The target is the phage head closure protein from Fusobacterium.

Target sequence: MNLISKMNNRIEIWRNARVDTDLGVTIEPKLLKKVWADVIPQQSGNVTNEAGNTISNTTKFRIKIRKTDIKADDFLLIAGLRYDIEYIIPDFNKNAYLDIAAVLKGE

Starting nanobody, numbered sequentially along the chain: EVQLVESGGGLVQPGGSLRLSCVGSGRLSRYVFVGWYRQAPGQEPEFLARILNNGNIDYADSVKGRFTISRDLAKSTVYLQMDYLKPEDTAVYYCNALLRRTSRIAWGQGTQVTVSS

Every structure here is computed rather than measured, and each effect described rests on how a structure prediction model scores the interface.

The first variant combines F33R, D58W and R100D, and it is far inferior to the starting sequence by the score. The model cannot place it reliably, so only the old contacts offer clues. The binder's F33, in CDR1, lies against the target's W14 and L77, while D58 in CDR2 and R100 in CDR3 form salt bridges with the target's K34 and E28. The substitutions put a charge on a hydrophobic patch, remove one ion pair and turn the other into a likely repulsion. Any of these could be responsible.

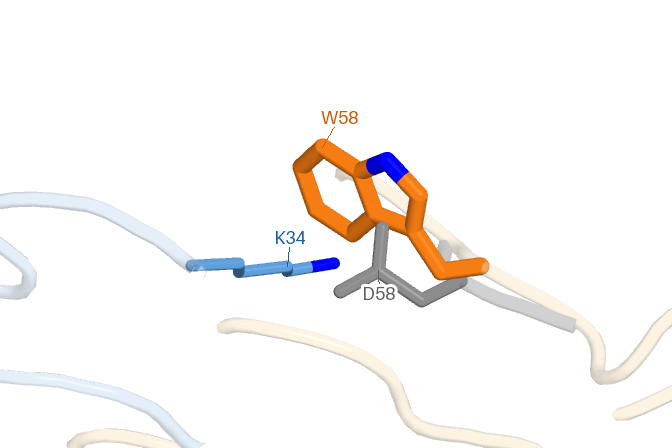
D58W near the target's K34, with the variant laid onto the earlier pose; in the close-ups the old side chain is gray, the new one orange and the target's residues blue. Only one of the repeated predictions is pictured each time, with dashes for its possible hydrogen bonds; the description keeps to bonds found in a majority of the models.

With D58S, L98F and R104Q, the predicted loss is large, and no dependable binding mode emerges. Serine cannot keep the binder's salt bridge to the target's K34, and phenylalanine adds bulk where L98 rests on the target's W14 and P29. Glutamine should relieve the like-charge approach of the binder's R104 to the target's K105, though R104 also hydrogen-bonds to the backbone of the target's G106. The three effects cannot be separated.

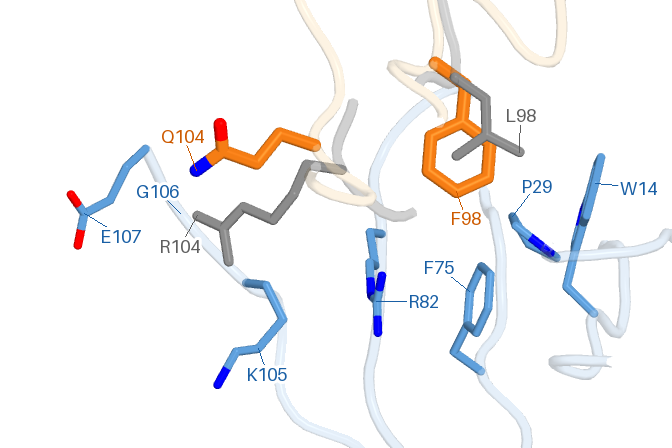
L98F and R104Q, with the target's W14, P29, F75, K105 and G106.

F33I, D58N and R100T together make the binder much less likely to bind, by the model, which leaves its position uncertain. These are milder changes than those of the first variant at the same positions, but they still give up the aromatic ring beside the target's W14 and the charges that pair with its K34 and E28. Hydrophobic and neutral polar stand-ins appear insufficient, at least in combination.

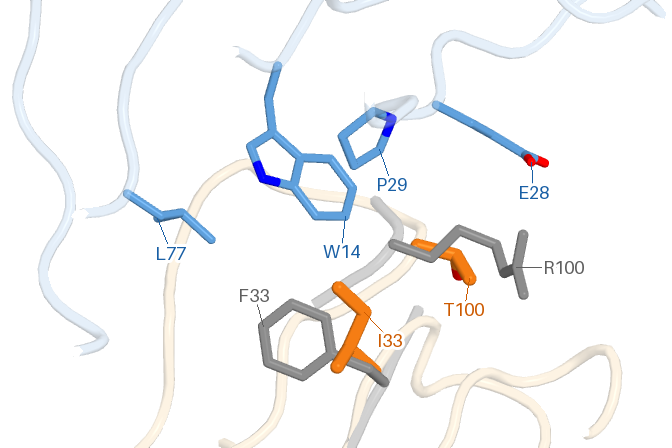
R100T and F33I laid onto the earlier pose, with the target's W14, E28, P29 and L77.

N56E, in CDR2, is predicted to be harmless, with no real gain either. Neither asparagine nor glutamate makes a lasting contact with the target, which probably explains why the added charge matters so little. The starting design remains the parent sequence.

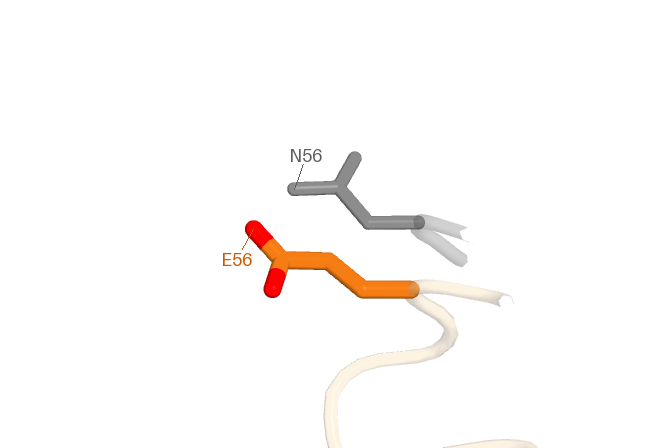
N56E, with no target residue close enough to be drawn.

The next variant carries L52F, N53S and I105V, and the modelled interface improves greatly. In CDR2, the binder's F52 now grazes the target's W14, where leucine made no regular contact, while position 53 stays clear of the target. In CDR3, I105 lay against the target's L77, and the smaller valine only brushes L77, G80 and R82. Next to it, the binder's R104 gains packing against the target's E107. An extra ring near W14 or an easier fit for CDR3 might help, but these are small contact changes for so large a gain, and no one substitution can be credited. All three are carried forward in the new parent sequence.

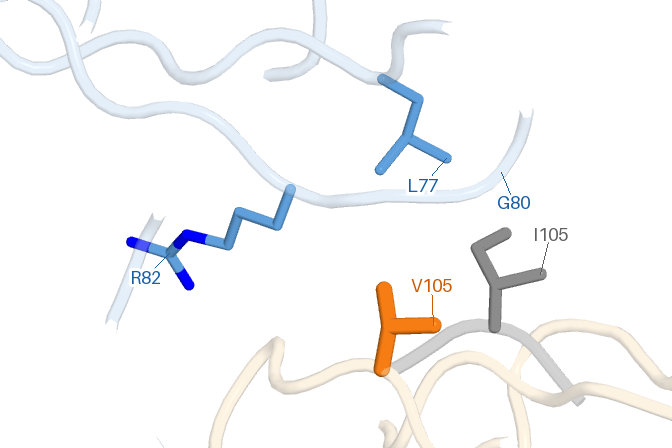
I105V, with the target's L77, G80 and R82.

R100W, S103G and V105I give a variant that is inferior to this parent by the score. The binder's W100 lies against the target's E28 and P29 but cannot form arginine's salt bridge. G103 keeps the backbone hydrogen bond to the target's R82, yet loses serine's hydrogen bond to N16 and its packing against P29 and F75. I105 regains its contact with L77. The binder shifts, bringing its P45 against the target's A79 and its R104 into a salt bridge with E50, but these additions apparently do not make up for the losses.

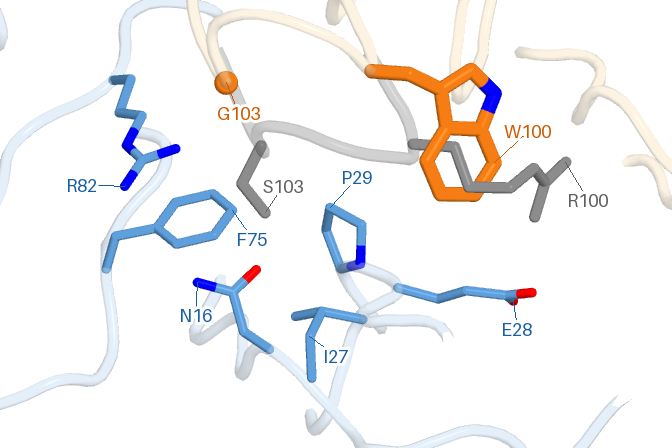
S103G and R100W, with the target's N16, E28, P29, F75 and R82.

R50K, in CDR2, is predicted to be very harmful. Lysine keeps the salt bridge with the target's E12 and no longer sits near its K34, which looks favorable locally. However, the binder's D58 now comes close to the like-charged E12. Farther away, the binder's R104 loses its contacts with the target's E107, and the framework residue W107 loses its hydrogen bond to the target's G80 backbone. Arginine's longer reach and broad guanidinium group may hold this cluster of charges in an arrangement that lysine cannot.

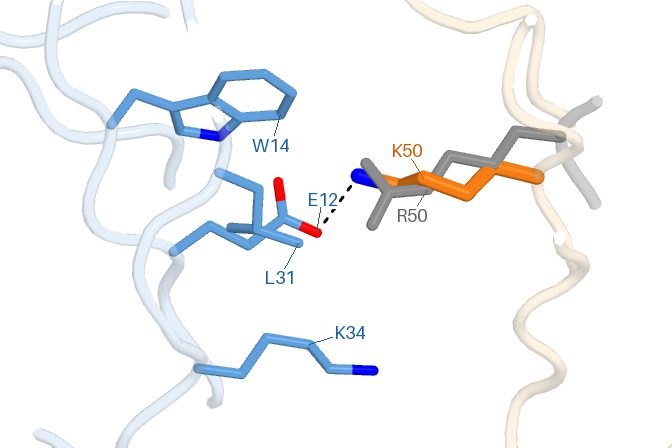
R50K, with the target's E12, W14, L31 and K34.

Introducing S53N, L99D and V105I brings a large predicted loss. The binder adopts a different pose, with I105 against the target's E28, away from the L77 patch. Position 53 still makes no contact, and D99 loses the light touch that leucine had with the target's P29. An aspartate may be unwelcome in a loop that passes the acidic E28, but the other two substitutions undo part of the earlier gainful combination, so the cause is unresolved.

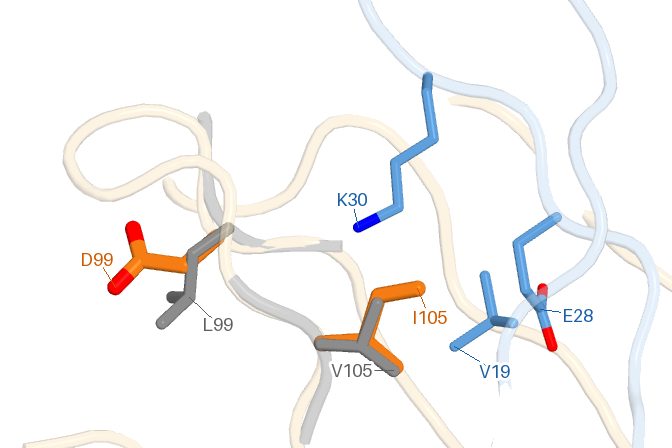
V105I and L99D, with the old binder laid onto the new pose and the target's V19, E28 and K30 drawn.

With F33L alone, the modelled interface deteriorates sharply. Leucine still meets the target's W14 but no longer reaches L77. The binder's R104 and W107 also lose their hydrogen bonds to the backbone of the target's G106 and G80, respectively. Hydrophobicity is evidently not enough here, and the phenyl ring seems to span W14 and L77 in a way that seats the rest of the binder.

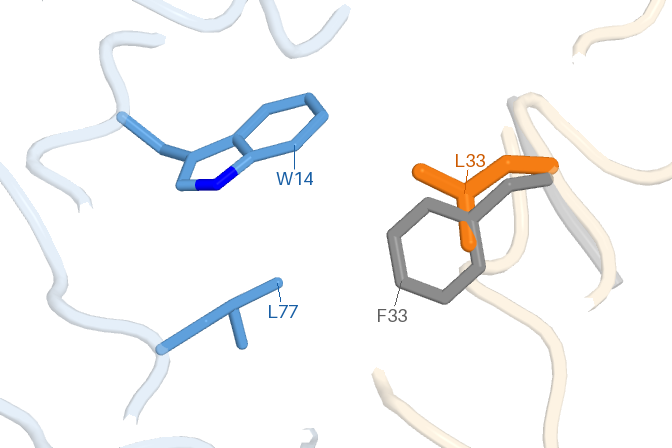
F33L, with the target's W14 and L77.

F33Y is also far inferior by the score. The binder shifts, and the tyrosine leaves the target's W14 and L77 to hydrogen-bond with E28 and lie against P29. The binder's R104 loses its hold on the target's E107, and W107 its hydrogen bond to G80. The hydroxyl probably has no room or partner on the original patch. Together with leucine, this suggests that the site needs both the size and the nonpolar edge of phenylalanine.

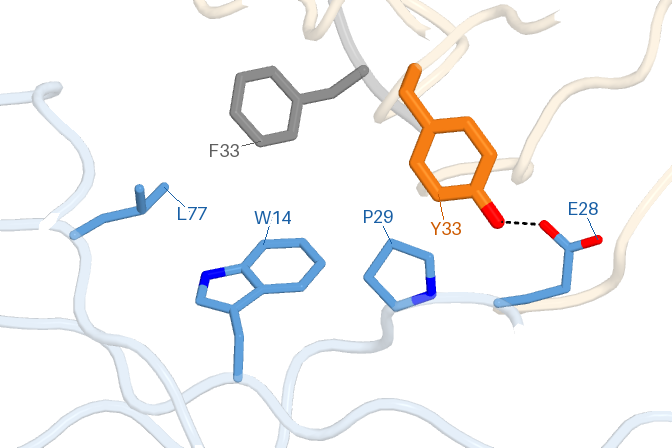
F33Y, with the target's W14, E28, P29 and L77.

V32I, in CDR1, is predicted to be helpful. Isoleucine contacts the same target residues as valine, W14 and P29. It keeps the beta-branched shape and adds one carbon, which plausibly fills the space against these two rings more completely. The substitution is kept, and this variant becomes the parent sequence.

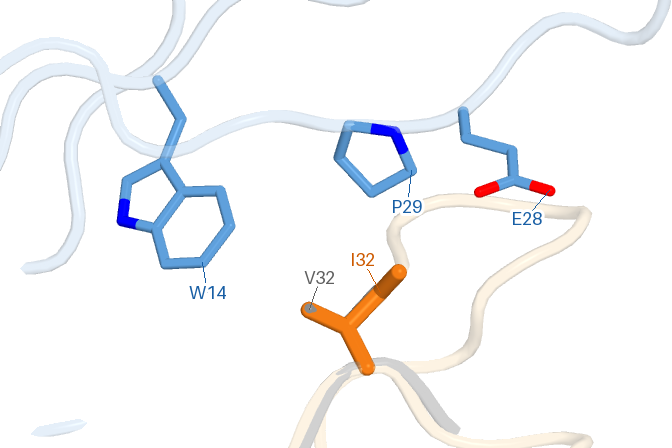
V32I, with the target's W14, E28 and P29.

A variant with I32V, L98F and S103W is much less likely to bind, by the model. Returning to valine gives up the preceding gain. The binder's F98 adds the target's F75 to its contacts with W14 and P29, and W103 lies against N16, I27 and P29, keeping the backbone bond to R82 but losing the hydrogen bond to N16. Elsewhere, the binder's N96 and R104 lose hydrogen bonds to the target's G80 and E107 backbones, and R100 no longer packs against E28. Two larger rings may wedge CDR3 out of place despite the new contacts.

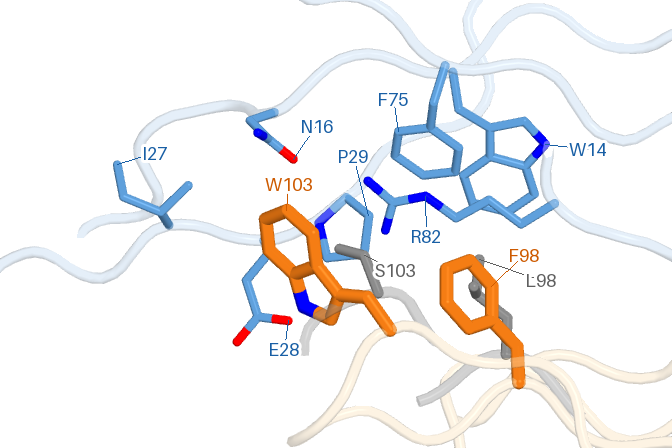
S103W and L98F, with the target's W14, N16, I27, P29, F75 and R82.

L99N, R100W and S103N, all in CDR3, are together predicted to be very harmful, and the model finds no convincing placement. In the parent, L99 just reaches the target's P29, R100 pairs with E28, and S103 fits against N16, P29 and F75. Losing the salt bridge and enlarging the small serine are both plausible causes, though neither is tested alone.

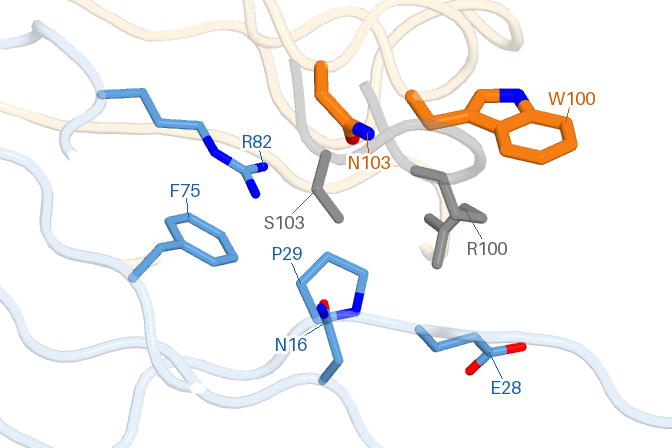
S103N and R100W, with the target's N16, E28, P29, F75 and R82.

N96A, at the base of CDR3, produces a large predicted loss. Asparagine hydrogen-bonds to the backbone of the target's G80, whereas alanine has no polar group and stays out of contact. The binder's Y94 also comes away from the target's I55, and R104 loses its bond to G106. This one amide appears to help anchor the binder on the G80 loop.

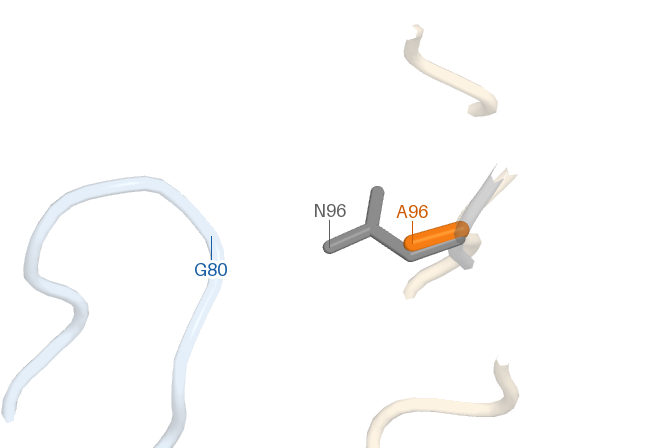
N96A, with the target's G80.

With R50N, D58Q and V105I, the modelled interface deteriorates severely, leaving no trustworthy pose. The two amides cannot reproduce the CDR2 salt bridges to the target's E12 and K34, and isoleucine restores bulk near L77. Given the sensitivity of position 50 even to lysine, the lost charges are a likely contributor.

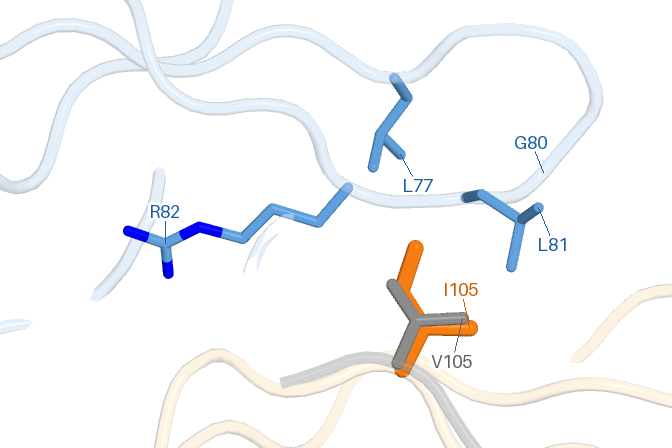
V105I laid onto the earlier pose, with the target's L77, G80, L81 and R82.

The combination of R50A, L98F and T102D is far inferior by the score, and its placement is again unreliable. Alanine removes the salt bridge to the target's E12, and phenylalanine may crowd W14 and P29. The binder's T102 only skims the target's R82, and although an aspartate could in principle pair with that arginine, there is no dependable structure to show it.

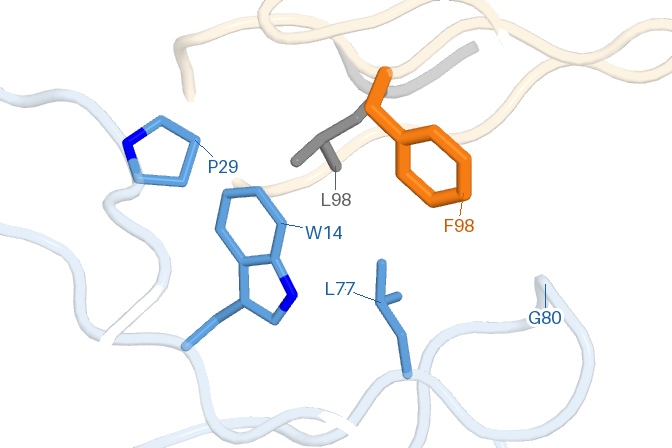
L98F laid onto the earlier pose, with the target's W14, P29, L77 and G80.

The best design carries V32I, L52F, N53S and I105V. It is far superior to the start by the score, and the model is confident of its interface.

Final sequence: EVQLVESGGGLVQPGGSLRLSCVGSGRLSRYIFVGWYRQAPGQEPEFLARIFSNGNIDYADSVKGRFTISRDLAKSTVYLQMDYLKPEDTAVYYCNALLRRTSRVAWGQGTQVTVSS

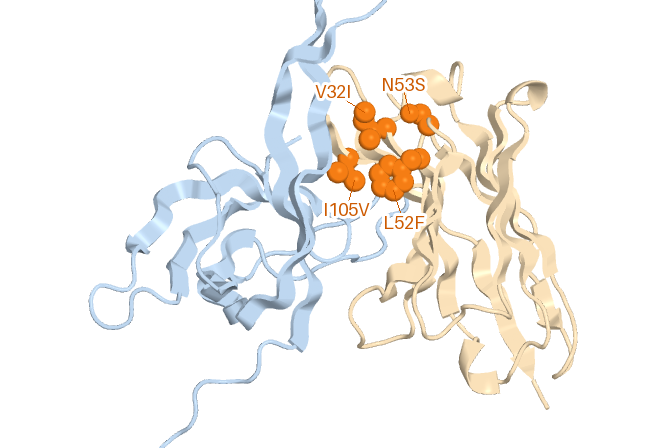
The whole final complex, with the target pale blue, the binder pale orange and the side chains that differ from the start as orange spheres.

The predictions favor a close hydrophobic fit over the target's W14, P29 and L77, supplied by the binder's I32, F33 and L98. Isoleucine is preferred to valine at 32, and phenylalanine to leucine or tyrosine at 33. F52, S53 and V105 are favored as a set. Around this core, the modelled binder pairs R50 with the target's E12, D58 with K34 and R100 with E28, and fits the small, polar S103 against N16 and R82. Its Y37, N96 and W107 hydrogen-bond to the target's G80 backbone, R104 holds G106 and E107, and the framework residues Y94, G108 and Q109 meet the loop from N49 to I55.

Single substitutions argue against replacing F33, R50 or N96, even with a similar residue in the first two cases, whereas position 56, away from the target, tolerates glutamate. On the weaker evidence of combined substitutions, the predictions also disfavor removing the charges at 58 and 100 or putting bulky rings at 98 and 103.